The target is a putative Se/S carrier protein-like domain-containing protein from Clostridium, or one domain of it: MGNKRYYILFPSHTEGMKMEKLLKGSKLEYTIVPTPREISSCCGISIMYSKKDEEEIKLMARQHNVKTLGFHCVDKKIVNPYL

The starting design is a minibinder of 94 residues: SIERRLRREFRRARNGGVREMRRFLRVLRRAIDDLVRRTGEREHRQLRREFRNAYREFREFVRKGEMTPDAHRLFSISFRHIRDQVIAIQRRVN

Modelled complex:
């Protein structure tokens, strides 16, 4: 619950920007963050979002033809590189 | 040091415009190329590929006049992440 983070990955900055514009207009909660190292990606930025909004965001992406590399869950305990 | 140069140039790029970003990216590119030349590691070549892809996209945004404040912020996040990886590698190999 509290240790999981949810990310949208993108093939490019262009697609990430398209998604951000939609989220900003919708007032849904989101944050632009570097793509987690645990997830292989060709784009260095991703969008962190609230799980409760995931289905709405997926619909929004489909309706506006935003290309994504998927919606990914990362456990924060696993992402600590200091071990 | 190159780490201090990278941090300074990024601060200027983040707070500036396209010109300041280009200056930072030149310094970052040189640092990445140097790392790949010195180490030859596959991981470092992958970092160079990530940089090259992001840089190519940045240049297209500039050419098309699409470098809005939001675009600039998004590219700053991406390039800061690449910079941090370069610095981490340099600390390990030095």
């Amino acid at each position: 619950m509290g240790n999981k983070r949810y990310y949208i990955l993108f093939p490019s900055h262009t697609e990430g920007m398209k998604m951000e514009k939609l989220l900003k207009g919708s007032k849904l909660e989101y944050t632009i963050v570097p793509t987690p190292r645990e997830i292989s990606s060709c784009c260095g930025i991703s969008i962190m979002y609230s799980k409760k909004d995931e289905e709405e965001i997926k619909l929004m992406a489909r309706q506006h033809n935003v290309k994504t590399l998927g919606f990914h869950c990362v456990d924060k305990k696993i992402v600590n590189p200091y071990l | 040091s190159i780490e201090r140069r990278l941090r300074r140039e990024f601060r200027r790029a983040r707070n500036g415009g396209v010109r300041e970003m280009r200056r930072f990216l030149r310094v970052l590119r040189r640092a990445i190329d140097d790392l790949v030349r010195r180490t030859g590691e596959r991981e470092h070549r992958q970092l160079r590929r990530e940089f090259r892809n992001a840089y190519r996209e940045f240049r297209e945004f500039v050419r098309k006049g699409e470098m809005t404040p939001d675009a600039h912020r998004l590219f700053s996040i991406s390039f800061r992440h690449i910079r941090d990886q370069v610095i981490a590698i340099q600390r390990r190999v030095n």

The site on the target spans a helix bearing His13, Thr14, Met17, Glu20 and Lys24, a nonpolar strand surface around Ile32, Pro34 and Ile45, and loops containing Ser12, Arg37 and Cys42. The binder meets it with Glu57 and Phe61 on helix 3, and with the face of helix 4 that runs from Asp70 to His81.

All structures and binding outcomes here come from computation, not experiment. Each round makes mutations in the running best binder, initially the starting design, and is compared with it.

What happens in round 1, which changes arginine 73 to glutamate and histidine 81 to isoleucine?

Prediction: The pair is disfavored by the calculation. Arg73 forms a salt bridge with the target's Glu20, whereas Glu73 finds no lasting partner. Ile81 rests against the target's Pro34, as histidine does. Replacing a positive charge with a negative one near Glu20 is the likelier cost, although the two mutations are not tested separately.

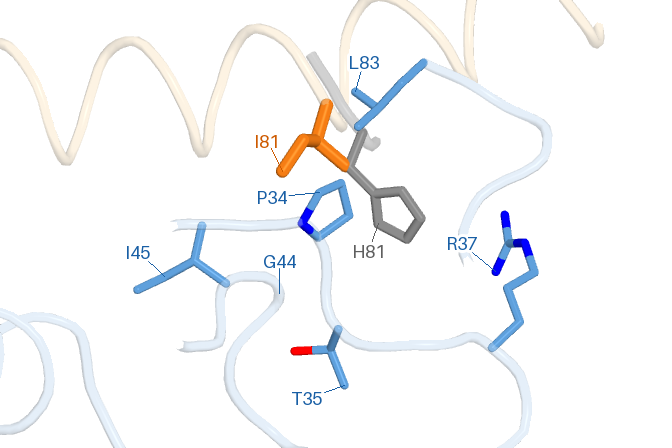
Histidine 81 to isoleucine, with the old side chain in gray, the new one in orange, and target residues including Pro34 and Arg37 in blue. Throughout, dashed lines are the polar contacts of just the one model drawn; some don't hold up in repeat predictions, and the text doesn't count them.

How does round 2 fare, with glutamate 43 to serine and arginine 73 to tryptophan?

Prediction: These mutations are expected to hurt. Glu43, on helix 3, only grazes the target's Arg37, so serine gives up little there. Trp73 reaches the target's Ile32 but forfeits the salt bridge to Glu20, suggesting that the added nonpolar contact does not repay the lost charge pair.

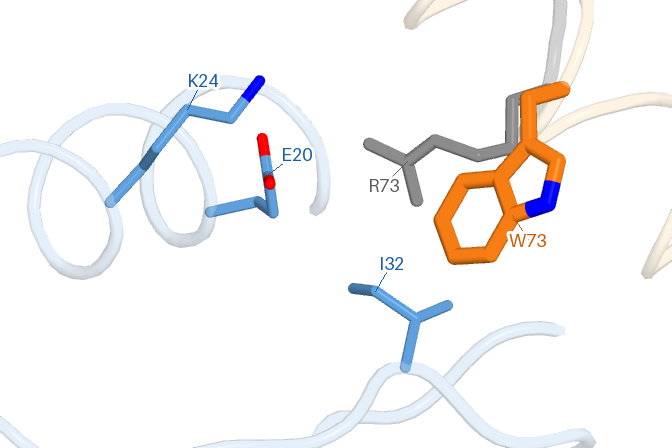
Arginine 73 to tryptophan, beside the target's Glu20, Lys24 and Ile32.

What does phenylalanine 75 to lysine do in round 3?

Prediction: The calculation strongly disfavors it. The ring of Phe75 lies against the target's His13, and with lysine in its place the binder can no longer be positioned reliably. A flexible, charged side chain is probably a poor substitute for that nonpolar surface.

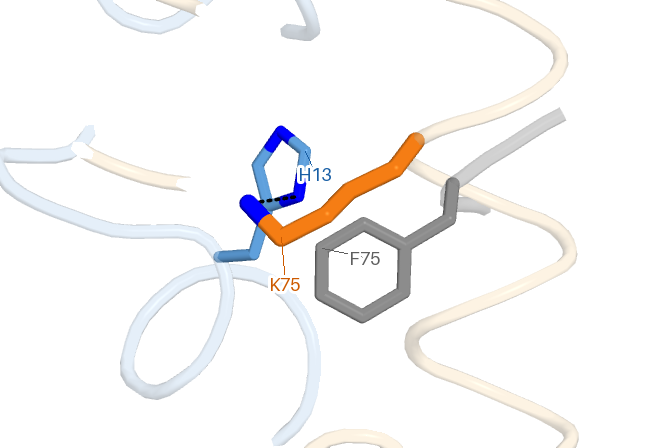
Phenylalanine 75 to lysine, next to the target's His13.

Round 4 takes phenylalanine 61 to tryptophan and isoleucine 77 to tryptophan. What follows?

Prediction: Together they are expected to hurt badly. Phe61 touches the target's Thr14 and Met17, while Trp61 keeps only Met17. Trp77 retains isoleucine's contacts with the target's Ile32, Pro34 and Ile45 and adds Val33. Elsewhere, the binder's Asp84 gains a salt bridge to target Arg37, but its Arg73 parts from target Glu20 and its Ala71 from target Met17. The larger rings may shift how the helices sit.

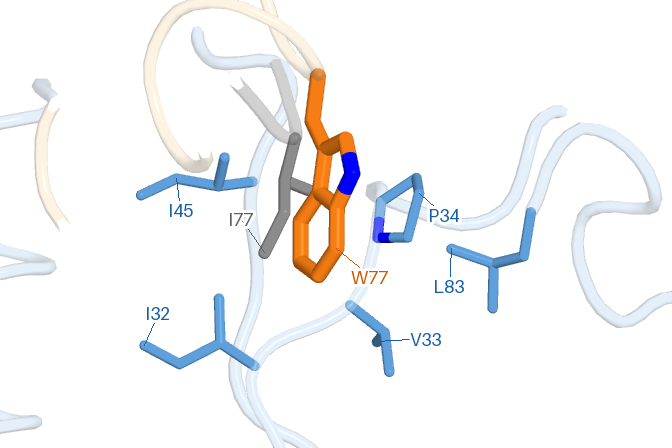
Isoleucine 77 to tryptophan, with the target's Ile32, Val33, Pro34 and Ile45.

What comes of glutamate 57 to aspartate and isoleucine 77 to glutamate in round 5?

Prediction: The combination is disfavored. Glu57 hydrogen-bonds to the backbone and side chains of the target's His13 and Thr14, but the shorter Asp57 holds only His13. Glu77 loses the nonpolar strand surface that isoleucine covers. Either the reduced reach or the charge in place of a hydrophobic group could be responsible.

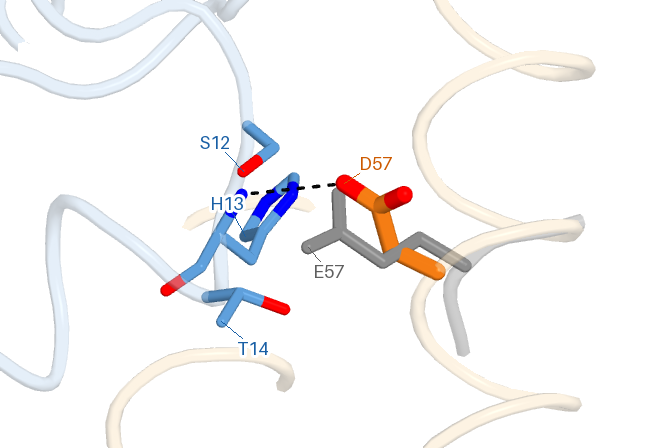
Glutamate 57 to aspartate, near the target's Ser12, His13 and Thr14.

And glutamate 57 to asparagine, alone, in round 6?

Prediction: This is expected to hurt a great deal. Asn57 merely brushes the target's Ser12 and His13, and glutamate's hydrogen bonds disappear. Backbone NH groups at the start of a helix are good partners for a carboxylate, so the shorter, neutral amide probably lacks both the reach and the charge that suit this spot.

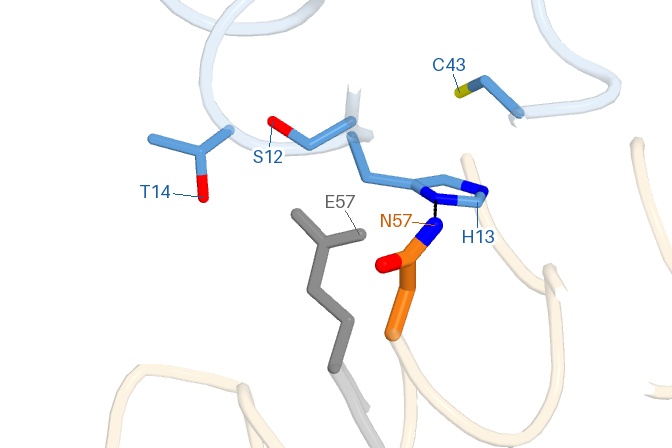
Glutamate 57 to asparagine, with the target's Ser12, His13, Thr14 and Cys43.

How do aspartate 70 to tryptophan and phenylalanine 75 to asparagine perform in round 7?

Prediction: They are heavily disfavored by the calculation. In the running best, Asp70 pairs with the target's Lys24 and Phe75 leans on its His13. The variant has no dependable bound arrangement, so its contacts cannot be read. The resemblance to round 3 suggests that a polar residue at position 75 is at least part of the trouble.

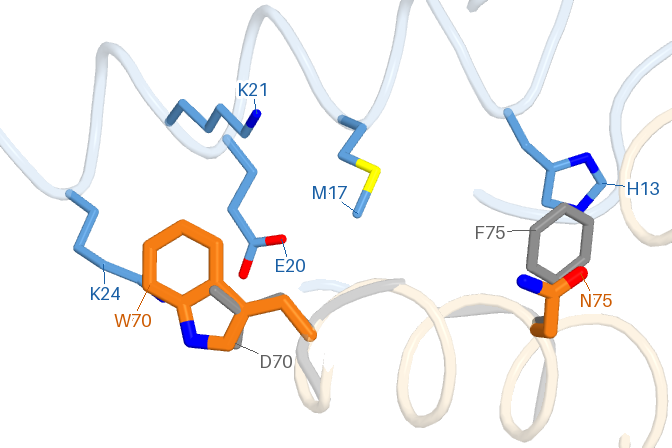
Aspartate 70 to tryptophan and phenylalanine 75 to asparagine, overlaid on the earlier design's pose near the target's His13, Met17 and Lys24.

What is the effect of histidine 81 to aspartate in round 8?

Prediction: The calculation favors it, and this variant becomes the running best. Asp81 preserves histidine's contact with the target's Pro34 and adds a salt bridge to Arg37 in the neighboring loop. The gain plausibly comes from placing a negative charge near that arginine without giving up existing contacts.

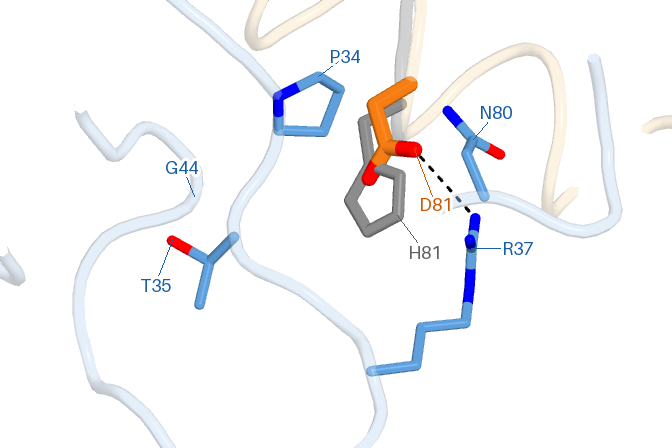
Histidine 81 to aspartate, beside the target's Pro34, Thr35 and Arg37.

With Asp81 carried forward, what do aspartate 70 to glutamate and phenylalanine 75 to leucine do in round 9?

Prediction: They are expected to make little difference, and neither is kept. Glu70 loses aspartate's salt bridge to the target's Lys24 and only skims Met17. Leu75 still lies against the target's His13. It appears that this salt bridge is dispensable, and that a nonpolar side chain at 75 need not be aromatic.

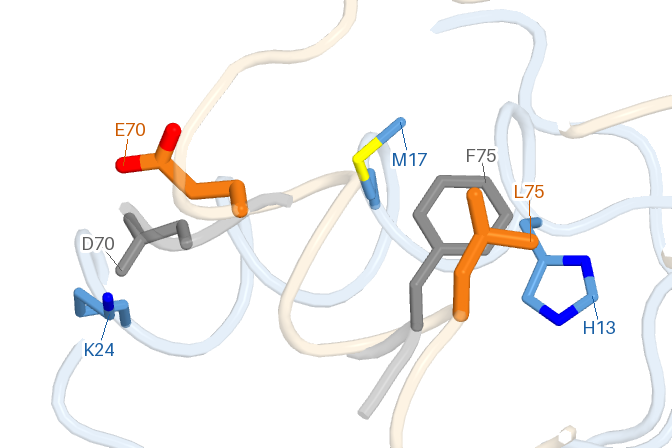
Aspartate 70 to glutamate and phenylalanine 75 to leucine, with the target's His13, Met17 and Lys24.

Round 10 changes arginine 22 to methionine and glutamine 90 to leucine. How does it compare?

Prediction: The calculation has no real preference, so the running best stands. Position 22 is on helix 2 and position 90 is toward the end of helix 4. Neither holds a contact with the target before or after mutation, which fits the unchanged result.

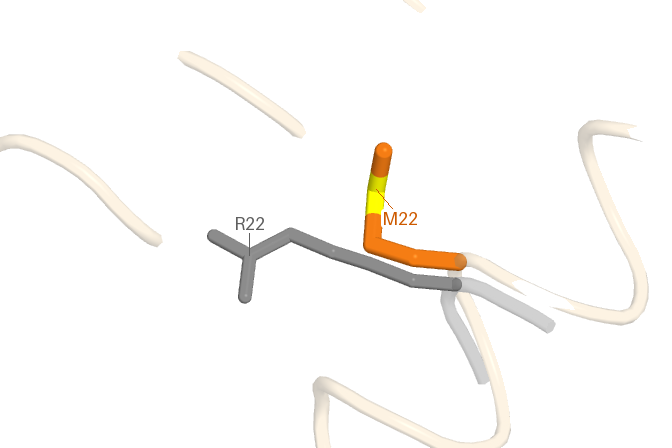
Arginine 22 to methionine, with no target residue near enough to show.

What about glutamine 85 to phenylalanine and valine 93 to isoleucine in round 11?

Prediction: The pair is expected neither to help nor to hurt, and is set aside. On helix 4, residue 85 has only a glancing contact with the target's Arg37 in either form, and residue 93 stays out of the interface. The binder's Glu50 gains a salt bridge to Arg37, while losses include the one between its Asp70 and target Lys24. These shifts may offset each other.

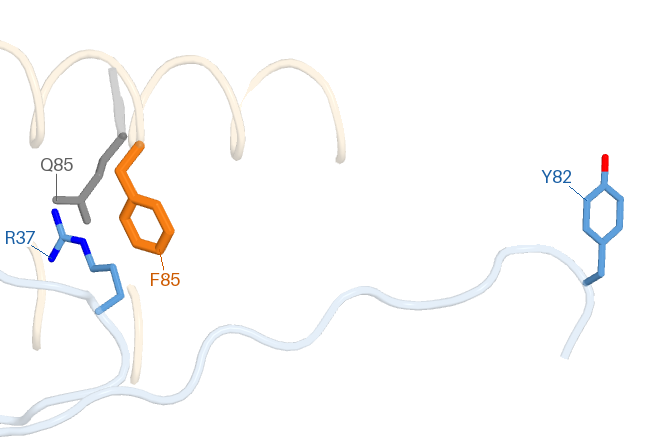
Glutamine 85 to phenylalanine, near the target's Arg37 and Tyr82.

Where do glutamate 57 to asparagine and phenylalanine 75 to tyrosine lead in round 12?

Prediction: The variant is strongly disfavored. Both original residues engage the target's His13, and after the mutations no trustworthy placement of the binder emerges. Asn57 is very costly by itself in round 6 and could account for this result, leaving the effect of Tyr75 unknown.

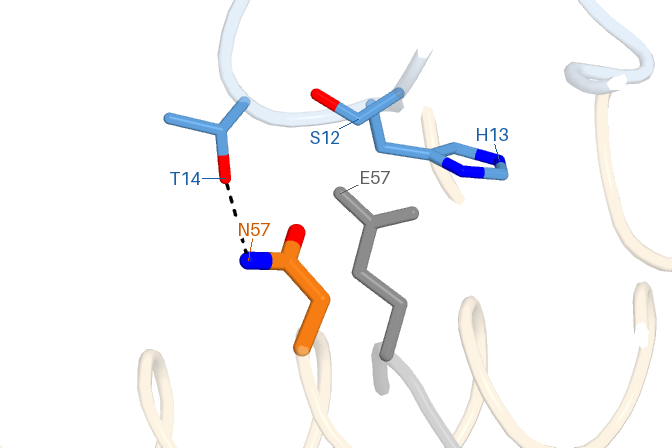
Glutamate 57 to asparagine, alongside the target's Ser12, His13 and Thr14.

How is aspartate 70 to leucine judged in round 13?

Prediction: It comes out about even and is not carried forward. Leu70 exchanges the salt bridge to the target's Lys24 for packing against Met17, Glu20 and Lys21 on the same helix. This position seems to accept either kind of chemistry, and touching more of the target brings no evident reward.

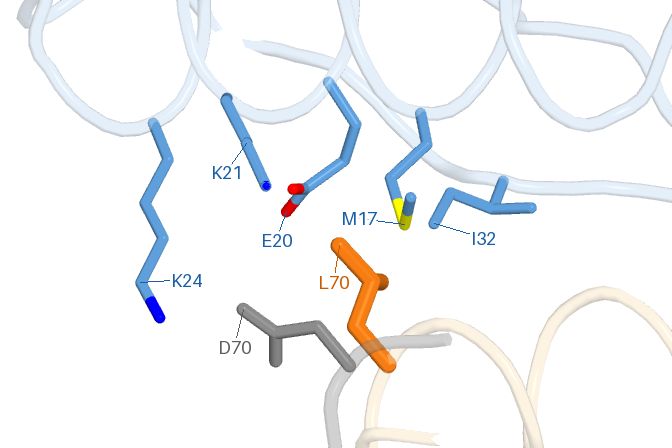
Aspartate 70 to leucine, with the target's Met17, Glu20, Lys21 and Lys24.

What happens when round 14 changes serine 78 to leucine?

Prediction: The mutation is expected to hurt severely. Ser78 sits against the target's His13 and hydrogen-bonds to it. Leucine has no hydroxyl and instead meets the target's Cys43, Gly44 and Ile45, while the binder's Glu57 loses its hydrogen bonds to target Thr14. The bulkier side chain probably both removes a useful polar contact and disturbs those nearby.

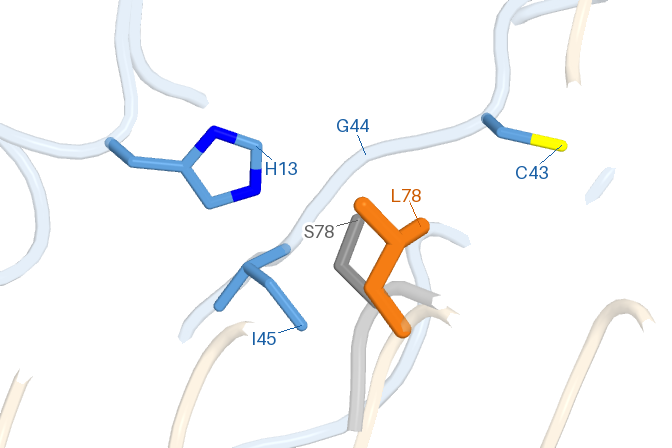
Serine 78 to leucine, among the target's His13, Cys43, Gly44 and Ile45.

What does round 15 show for aspartate 84 to threonine?

Prediction: The calculation is essentially indifferent, and Asp84 stays. Neither side chain at this helix 4 position engages the target consistently, so the negative charge here seems to contribute little.

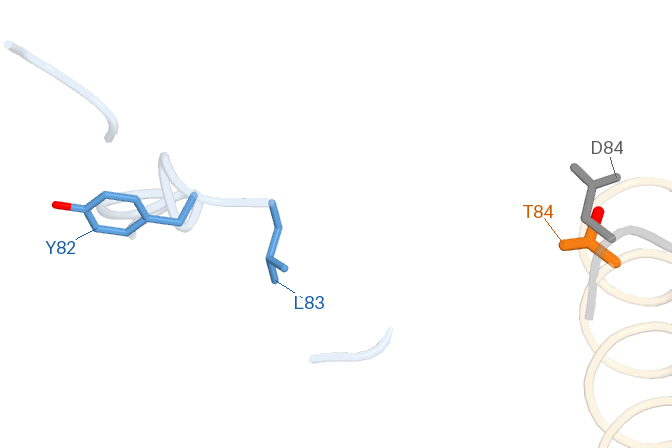
Aspartate 84 to threonine, near the target's Tyr82 and Leu83.

Round 16 combines aspartate 70 to tyrosine with arginine 73 to histidine. What is the result?

Prediction: This pairing is disfavored by the calculation. In place of aspartate's salt bridge to target Lys24, Tyr70 lies against the target's Met17, Glu20 and Ile32 and hydrogen-bonds to Glu20. His73 loses arginine's salt bridge to Glu20 and forms nothing lasting instead. Since other residues at 70 are tolerated, the loss of Arg73 is the likelier cause, though tyrosine may contribute.

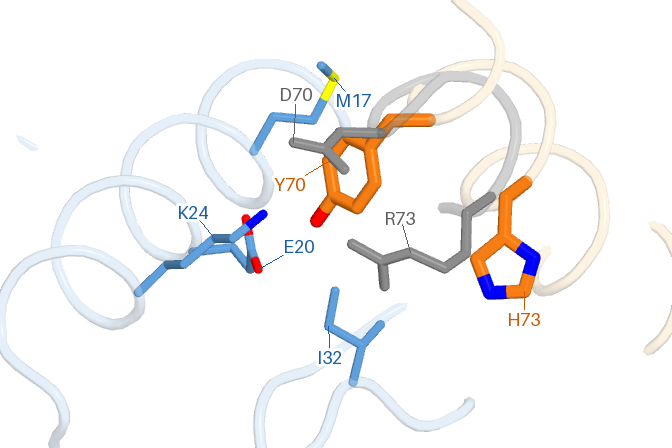
Aspartate 70 to tyrosine and arginine 73 to histidine, with the target's Met17, Glu20, Lys24 and Ile32.

How do isoleucine 77 to glutamine and glutamine 85 to tyrosine fare in round 17?

Prediction: They are expected to hurt greatly. Ile77 covers the target's Ile32 and Pro34, whereas the polar Gln77 scarcely reaches Ile32. Tyr85 remains peripheral, brushing the target's Arg37, as glutamine does, and also Tyr82. Lost hydrophobic packing at 77 is the more plausible explanation, in keeping with round 5.

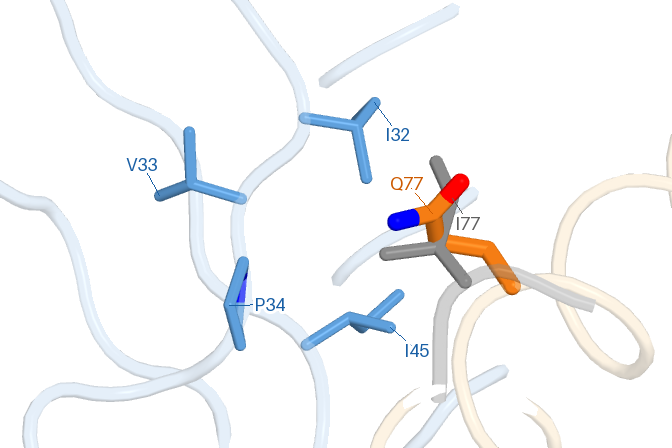
Isoleucine 77 to glutamine, beside the target's Ile32, Val33, Pro34 and Ile45.

What comes of asparagine 53 to arginine and serine 78 to threonine in round 18?

Prediction: The pair is expected to help, and both mutations join the running best. Asn53, on helix 3, has no regular partner, but the longer Arg53 reaches the target's Cys42, resting on it and hydrogen-bonding to its backbone. Thr78 adds a methyl group while retaining serine's hydrogen bond and packing with the target's His13. The gain comes despite the binder's Glu57 losing a hydrogen bond to target Thr14. The new loop contact may explain it, but neither mutation is tested alone.

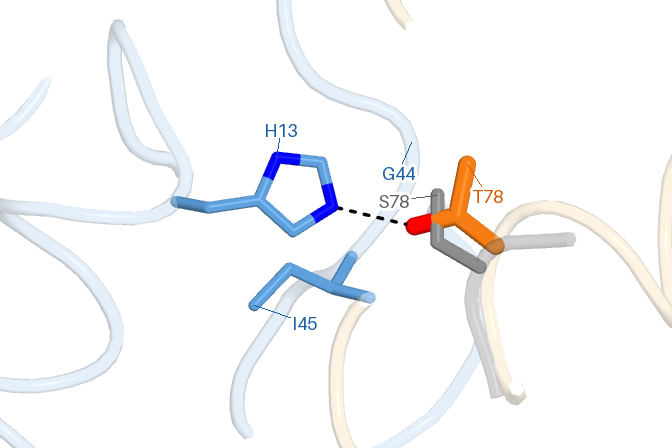
Serine 78 to threonine, with the target's His13, Gly44 and Ile45.

The best design overall carries asparagine 53 to arginine, serine 78 to threonine and histidine 81 to aspartate. It is favored over the start, and its interface is predicted with confidence.

Its sequence is: SIERRLRREFRRARNGGVREMRRFLRVLRRAIDDLVRRTGEREHRQLRREFRRAYREFREFVRKGEMTPDAHRLFSITFRDIRDQVIAIQRRVN

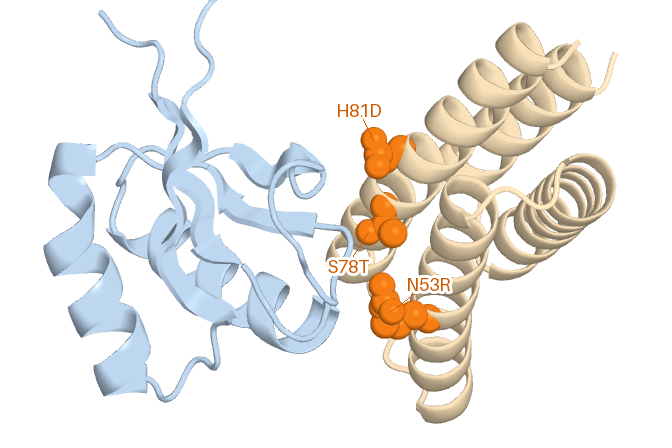
The whole final complex, with the target in pale blue, the binder in pale orange, and the mutated side chains Arg53, Thr78 and Asp81 as orange spheres.

What, then, does this target want from a binder?

The predictions favor surrounding the target's His13 with a glutamate at binder position 57, a nonpolar side chain at 75 and a small hydroxyl-bearing residue at 78. Phenylalanine, and apparently leucine, serves at 75, and serine or threonine at 78. They also favor isoleucine at 77 on the target's Ile32, Pro34 and Ile45, and arginine at 73 opposite its Glu20, although both preferences are inferred from paired mutations. The binder's Phe61, Ala71 and Leu74 complete the nonpolar face around the target's Met17.

Toward the target's loops, the calculation favors aspartate at 81 and, in company with Thr78, arginine at 53. In the final model Asp81 still touches the target's Pro34, but its salt bridge to Arg37 is absent and the binder's Gln85 lies against that arginine, so the charge pair is a tentative explanation. Position 70 accepts aspartate, glutamate or leucine, and the mutations tried at 22, 84, 90 and 93 appear to matter little.

The predictions argue against shortening or neutralizing Glu57, placing polar residues at 75 or 77, putting leucine at 78, giving up Arg73, or enlarging both 61 and 77 to tryptophan. Extra contacts from a bulky side chain are not expected to help when they come at the expense of the hydrogen bonds around the target's His13 or the salt bridge to its Glu20.